The target is a DUF3906 domain-containing protein from Bacillales, or possibly one domain of it: MNLYRFEVTIGSEVAHVIVAAENDEAAFRQVDIEIETHFLKLPVVNDVVLYERKIIRKGAGFVISRNETII

The starting antibody Fv has a heavy chain (HC) and a light chain (LC), each numbered sequentially: VH: EVQLVESGGGLVKPGGSLKLSCAASGFTFSDYYMSWVRQSPEKRLEWVAEVNSKGNLIYYPDTLTGRFTISRDNAKNTLYLEMTSLRSEDTAMYYCASPVDGNDYWGQGTLVTVSA VL: DIVMTQSPSSLAVSVGEKVTMSCRSSQSRVQFPGFEPPLAWFQQKPGQSPKMLIYWASNRASGVPDRFTGSGSGTDFTLTISSVQAEDLAVYYCKQGAIKPTFGGGTKLEIK

Predicted structure:
């Protein structure tokens, strides 16, 4: 099981999408599900890029900071 | 066993066009994104096109946008690259590639030579 | 654009020697601590297509011998061959990115 971080471009906006999946291919499919679930109507997606992953073991986590997201 | 077999390469004059094909077998083709990667005579590797599993997201380097068109036919397990306005610097071995089950499989390549 | 720089460009070693080669990216797209980039190493033997050795910086692809080890993080990555065999004669490439990838220039390994 892994955490994957994608950037998904919808129009001029970029959404950061984190999914849990067993492998890379499953992660791409899960991104589709999460985008469809998040929006009230299906958006036009322009770009889906996989940037990073973390292997999940019991008690895994990470810190998110607003200052790091600017970079 | 995973197999990717490219075809359609050849000798073409500058400004000409070619359409490459890649026949895929040994895996569920429609589950995976596909890529075209070329290798120059100097052995440099360069990505030239990508398409997602559904065929609705397509990517090119900025320098190649408008000249190359990637497409896929999931019913025929076939990937395509249409190349137009060919230049001498497009001379390369063209590979199709796919990341299947933790491996990145590459075909044997098809040679494209652009020469006057 | 991310530029991938490999060094050395070539080297020659004897069977049984340890080999280390490096790959440096001009920037990292990893945002969170403890996450790995989609960094891969490929082997291309003479007259053959590239074959994946390492994916996600340090994971050996199926069937790759234990003598091949990928390591590194951030912008600096290393492929190590602990005891070179005659069949390891190849050019080795690094690749950054799963989508829109960029490749290093390669390291040619020769066997004395």
């Amino acid at each position: 099981m892994n955490l994957y971080r994608f950037e998904v471009t919808i129009g001029s906006e970029v959404a950061h999408v984190i999914v849990a999946a067993e492998n890379d291919e499953a992660a791409f499919r899960q991104v589709d599900i999460e985008i469809e679930t998040h929006f009230l109507k299906l958006p036009v997606v322009n770009d889906v890029v996989l940037y990073e992953r973390k292997i999940i073991r019991k008690g895994a986590g990470f810190v998110i900071s607003r200052n790091e997201t600017i970079i | 066993e995973v197999q990717l077999v490219e075809s359609g390469g050849g000798l073409v004059k500058p400004g000409g066009s070619l359409k490459l094909s890649c026949a895929a077998s040994g895996f569920t083709f429609s589950d995976y994104y596909m890529s075209w990667v070329r290798q120059s005579p100097e052995k440099r590797l360069e990505w030239v096109a990508e398409v997602n599993s559904k065929g609705n997201l397509i990517y090119y380097p900025d320098t190649l946008t408008g000249r190359f068109t990637i497409s896929r036919d999931n019913a025929k397990n076939t990937l395509y690259l249409e190349m137009t306005s060919l230049r001498s610097e497009d001379t390369a071995m063209y590979y199709c590639a796919s990341p299947v089950d933790g491996n990145d499989y590459w075909g044997q390549g098809t040679l494209v030579t652009v020469s006057a | 654009d991310i530029v991938m720089t490999q060094s050395p460009s070539s080297l020659a070693v004897s069977v049984g020697e340890k080999v280390t080669m490096s790959c440096r990216s001009s920037q990292s797209r990893v945002q969170f601590p403890g996450f790995e980039p989609p960094l891969a190493w490929f082997q291309q033997k003479p007259g053959q297509s590239p074959k994946m050795l390492i994916y996600w910086a340090s994971n050996r692809a199926s069937g790759v011998p234990d003598r091949f080890t990928g390591s590194g993080s951030g912008t600096d990555f290393t492929l190590t061959i602990s005891s070179v065999q005659a069949e390891d004669l190849a050019v080795y490439y690094c690749k950054q990115g799963a989508i829109k990838p960029t490749f290093g220039g390669g390291t040619k390994l020769e066997i004395k």

All structures and binding effects here are computed predictions, not measurements.

Round 1: What does LC F32Q do? This CDR-L1 phenylalanine rests against target Arg5, Phe62 and Ile64, and its backbone hydrogen-bonds to Glu52.

Result: Predicted binding is sharply reduced, with no reliable placement on the target. Polar glutamine probably cannot replace an aromatic ring on this largely hydrophobic patch.

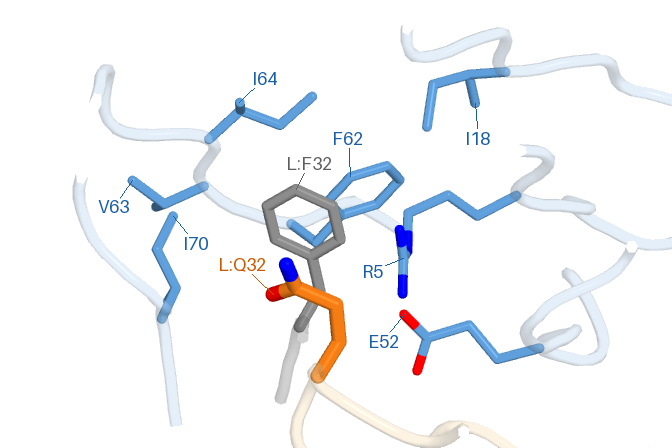
LC F32Q near target Arg5, Phe62 and Ile64, with the old side chain gray, the new one orange and target residues blue. Only one of the repeated predictions is pictured each time, with dashes for its possible hydrogen bonds; the text goes by what most predictions agree on, which may be fewer bonds.

Round 2: How does HC L57V + LC P38I fare? Leu57, in CDR-H2, lies against target Val45, Asn46 and Val48; Pro38, in CDR-L1, grazes Leu50 and Tyr51.

Result: The pair is predicted to impair binding severely, leaving the complex uncertain. Either a poorer fit at HC 57 or the loss of proline's rigidity could be responsible.

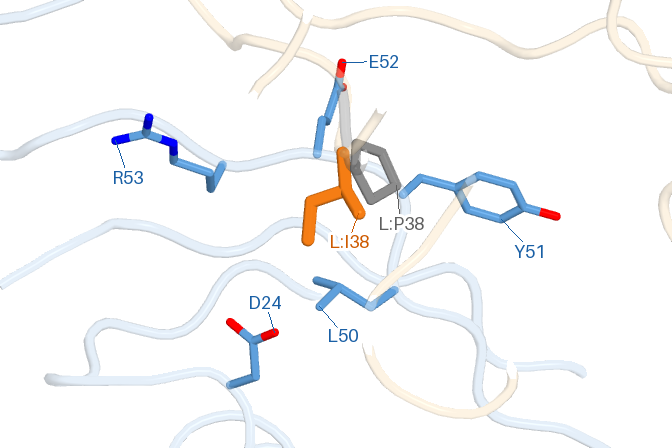
LC P38I beside target Leu50 and Tyr51.

Round 3: What about HC L57F + LC I99V? Alongside Leu57's contacts, this involves CDR-L3, where Ile99 meets target Phe28 and Val49.

Result: Predicted affinity decreases. Phe57 keeps only Val45, Val99 keeps only Phe28, and HC Tyr59 loses its hydrogen bond to the target Val48 backbone. Looser packing at either site may explain it.

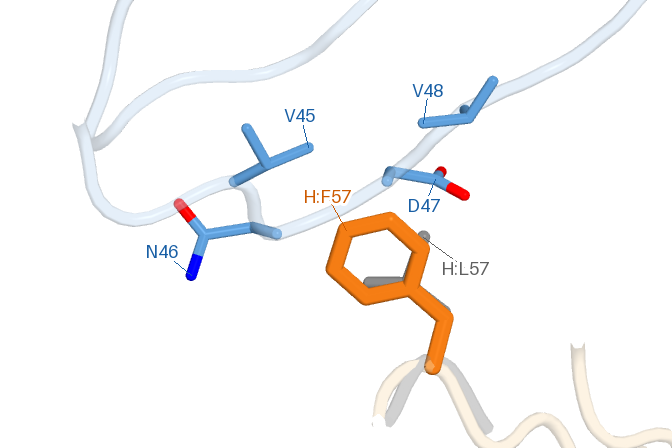
HC L57F with target Val45, Asn46 and Val48.

Round 4: What follows from HC Y59L + LC G34F? Tyr59, in CDR-H2, leans on target Asp47 and hydrogen-bonds to it and to the Val48 backbone. Gly34, in CDR-L1, brushes Arg53 and Lys54.

Result: This is expected to reduce affinity greatly, and no dependable pose emerges. Leucine lacks tyrosine's hydroxyl, while phenylalanine may crowd the loop.

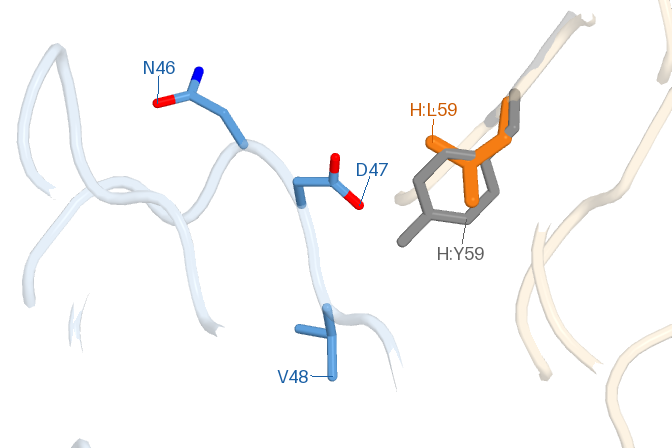
HC Y59L overlaid on the earlier pose, near target Asp47 and Val48.

Round 5: And LC E36K + W56M? Glu36 pairs backbone to backbone with target Arg53. Trp56, in CDR-L2, covers Tyr4, Asp24, Leu50, Glu52 and Arg53, hydrogen-bonding to Asp24.

Result: The changes are predicted to be very harmful, with no trustworthy binding mode. Lysine may repel target Arg53, and methionine has neither tryptophan's broad face nor its hydrogen-bond donor.

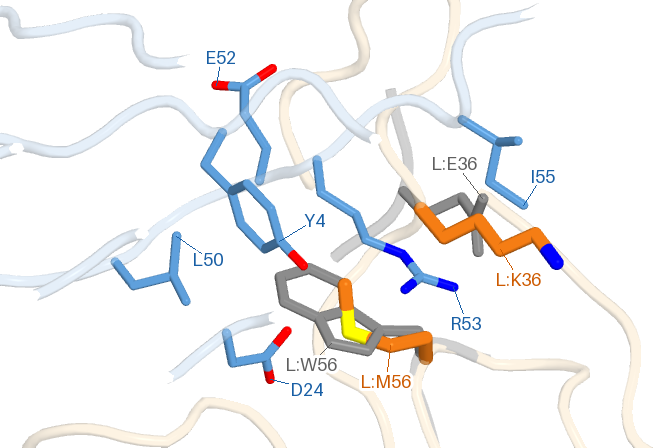
LC E36K + W56M overlaid on the earlier pose, near target Tyr4, Asp24 and Arg53.

Round 6: How does LC R29W + G34D compare? Arg29, in CDR-L1, lies along target Tyr51 and hydrogen-bonds to it, while its backbone bonds to Arg5. Gly34 has only its glancing contacts.

Result: Predicted affinity decreases steeply, and the placement becomes doubtful. Both changes alter charge and shape within one loop, so neither can be singled out.

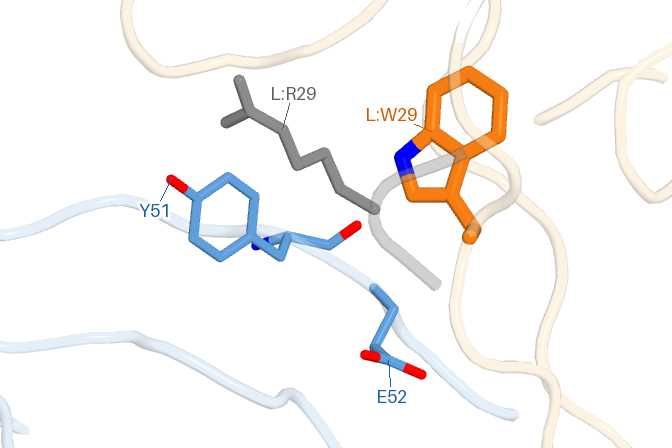
LC R29W overlaid on the earlier pose, beside target Tyr51 and Glu52.

Round 7: What does LC G34R do alone, at the glycine skimming target Arg53 and Lys54?

Result: It is predicted to impair binding badly, with no credible complex. Aromatic, acidic and basic replacements have now all accompanied large losses, suggesting that the loop needs glycine's small size or flexibility, though only arginine is tested alone.

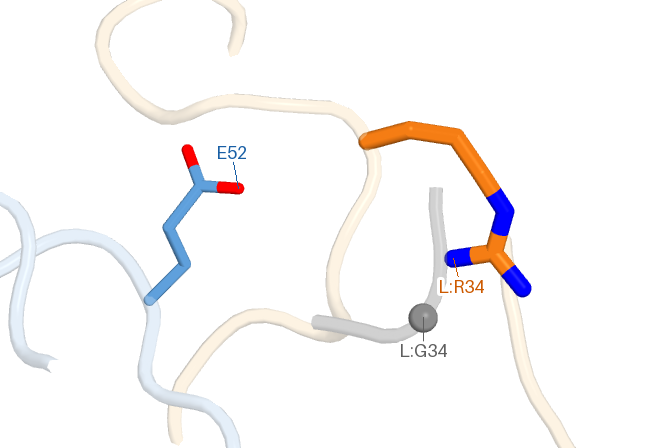
LC G34R overlaid on the earlier pose, near target Glu52.

Round 8: What happens with LC F35W? This CDR-L1 ring sits among target Leu3, Glu52, Arg53, Lys54 and Phe62.

Result: Predicted binding is improved, and this becomes the baseline. Trp35 keeps those neighbours and adds Tyr4, so the larger ring probably fills the site better. Elsewhere, HC Val100 meets target Phe28, and LC Gln31 gains a hydrogen bond to Arg5.

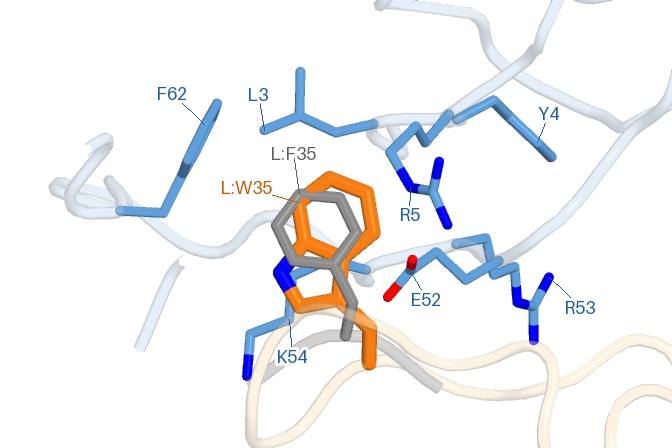
LC F35W among target Leu3, Tyr4, Lys54 and Phe62.

Round 9: Where does LC W35F + P38L lead? Trp35 occupies the site just described, and Pro38 now rests on target Tyr51.

Result: The pair is expected to reduce affinity. Leu38 contacts target Leu50 and forms a backbone hydrogen bond with Tyr51, but Phe35 gives up Tyr4, and HC Tyr59 loses its bond to Asp47. Undoing the previous gain may account for this, leaving leucine's own effect unclear.

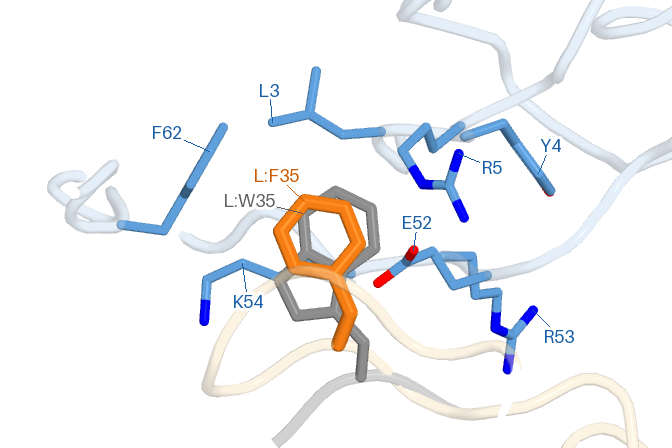
LC W35F with target Leu3, Tyr4 and Phe62.

Round 10: What comes of HC K54H + LC P37R? In the baseline, CDR-H2 Lys54 forms a salt bridge with target Glu36, and CDR-L1 Pro37 lightly touches Tyr51.

Result: Predicted binding is greatly reduced, without a convincing pose. Mostly neutral histidine would weaken the charge pairing, and replacing proline may loosen CDR-L1.

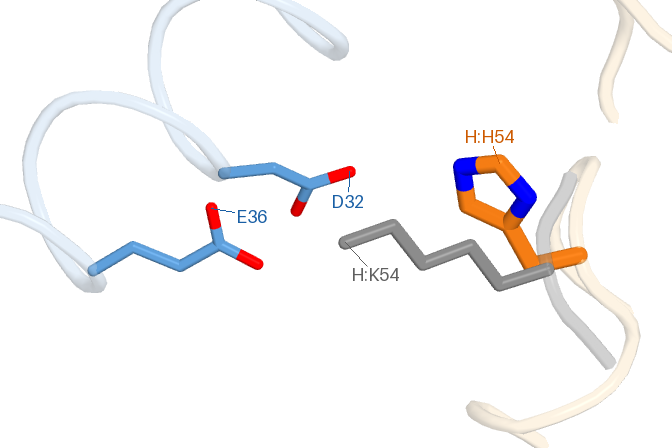
HC K54H near target Asp32 and Glu36.

Round 11: How about HC G102N + LC I99T? Gly102, in CDR-H3, just reaches target Asp24, and Ile99 sits against Phe28.

Result: Predicted affinity increases, and both changes join Trp35 in the baseline. The new residues keep much the same contacts, which offer no explanation. Elsewhere, LC Phe32 gains target Ile18 and LC Ala98 gains Leu50, while LC Gln31 loses its bond to Arg5. The interface may settle differently, but neither change can be credited alone.

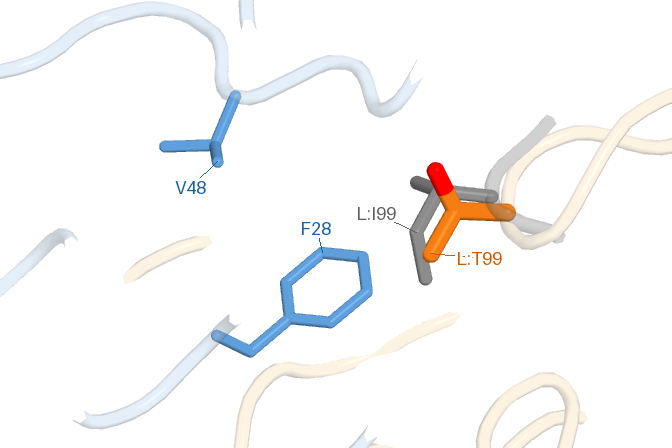
LC I99T near target Phe28 and Val48.

Round 12: What is the effect of LC R29K? Arg29 still lies on target Tyr51, with its backbone bonded to Arg5.

Result: Predicted binding is essentially unchanged, and the baseline keeps arginine. Lysine preserves both interactions, probably because it is similarly long and positively charged.

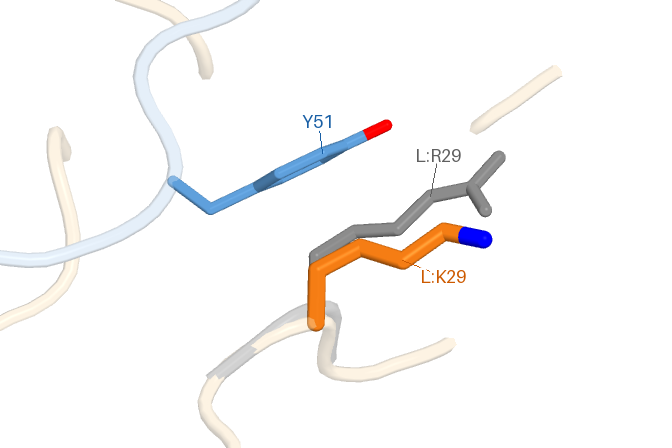
LC R29K beside target Tyr51.

Round 13: How does HC L57E + LC W35M turn out? Leu57 now contacts target Asn46 and Val48, while Trp35 spans Leu3, Tyr4, Glu52 through Lys54, and Phe62.

Result: The combination is predicted to be highly harmful, and its pose is unreliable. Glutamate puts negative charge near target Asp47 and hydrophobic Val48, and methionine removes a broad ring; either could matter.

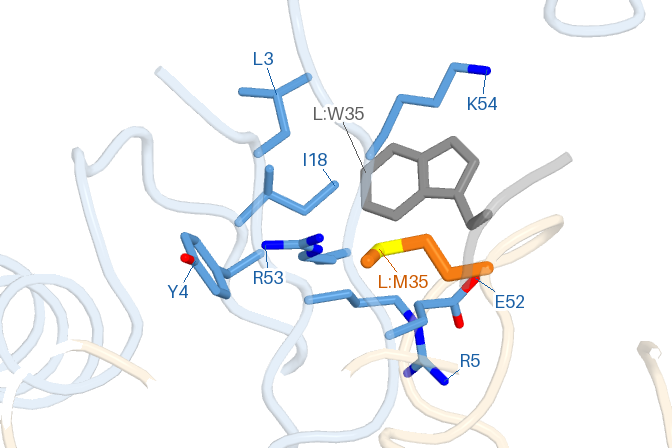
LC W35M overlaid on the earlier pose, near target Leu3, Tyr4 and Lys54.

Round 14: What does LC R29N do to the position bordering target Tyr51 and Arg5?

Result: Predicted affinity decreases sharply, with no well-defined complex. Since lysine is tolerated, asparagine may be too short to lie along Tyr51, or the positive charge may be needed.

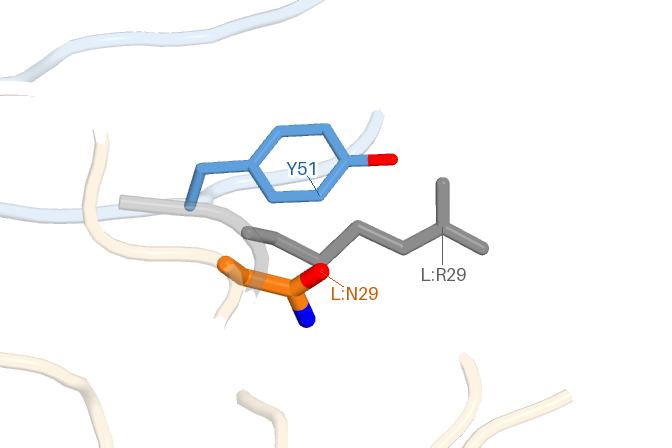
LC R29N next to target Tyr51.

Round 15: What about HC Y59F + LC Q31K? Tyr59 hydrogen-bonds to target Asp47 and the Val48 backbone. Gln31, in CDR-L1, rests on Arg5, with a backbone bond to Glu52.

Result: This is predicted to impair binding. Phe59 touches target Asn46, Asp47 and Val48 but lacks the hydrogen bonds, and HC Leu57 loses its contacts. Lys31 keeps glutamine's interactions and adds target His16. The missing hydroxyl is a plausible cause, as is positive charge beside Arg5.

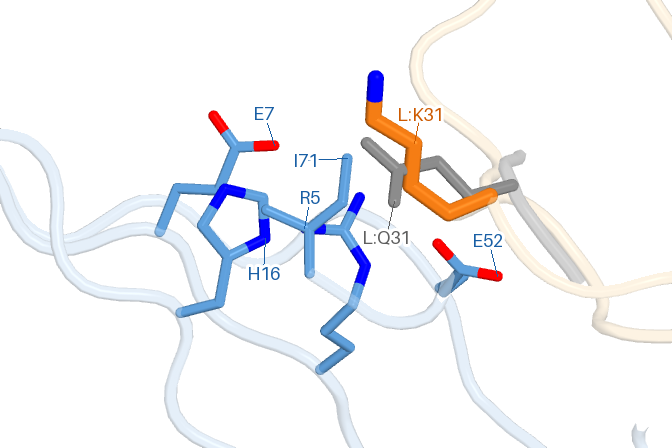
LC Q31K near target Arg5, His16 and Glu52.

The best design comes from round 11 and carries HC G102N + LC F35W + LC I99T. It is predicted to bind far better than the start, with a moderately confident interface: VH: EVQLVESGGGLVKPGGSLKLSCAASGFTFSDYYMSWVRQSPEKRLEWVAEVNSKGNLIYYPDTLTGRFTISRDNAKNTLYLEMTSLRSEDTAMYYCASPVDNNDYWGQGTLVTVSA VL: DIVMTQSPSSLAVSVGEKVTMSCRSSQSRVQFPGWEPPLAWFQQKPGQSPKMLIYWASNRASGVPDRFTGSGSGTDFTLTISSVQAEDLAVYYCKQGATKPTFGGGTKLEIK

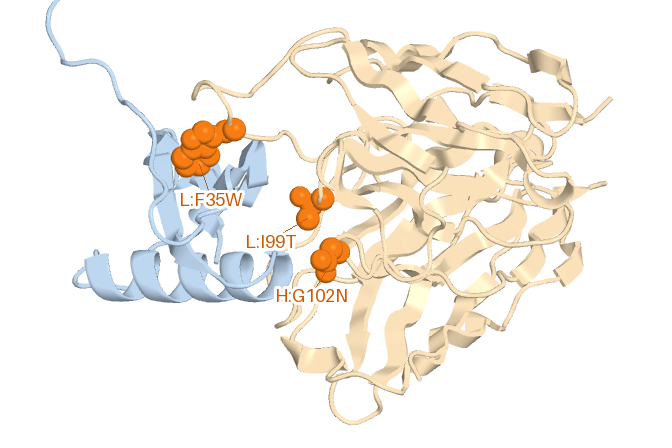
The final complex, with the target pale blue, the binder pale orange and changed side chains as orange spheres.

What does this target want from a binder? The predictions favor broad aromatic side chains against its strands: tryptophan at LC 35 by target Leu3, Tyr4 and Phe62, and phenylalanine at LC 32 by Arg5 and Ile18. CDR-L1 also makes backbone hydrogen bonds to target Arg5, Glu52 and Arg53. It does best with glycine at LC 34 and a long, basic residue at LC 29, against target Tyr51.

Paired changes give weaker support for keeping LC Trp56 over target Tyr4 and Asp24, LC Glu36 by Arg53, HC Tyr59 bonded to Asp47 and Val48, HC Leu57 beside it, and LC Pro37 and Pro38. LC Thr99, by target Phe28, and HC Asn102, near Asp24, are favored together.

The predictions argue against shrinking the aromatic anchors, adding a side chain at LC 34, or placing a short, neutral residue at LC 29.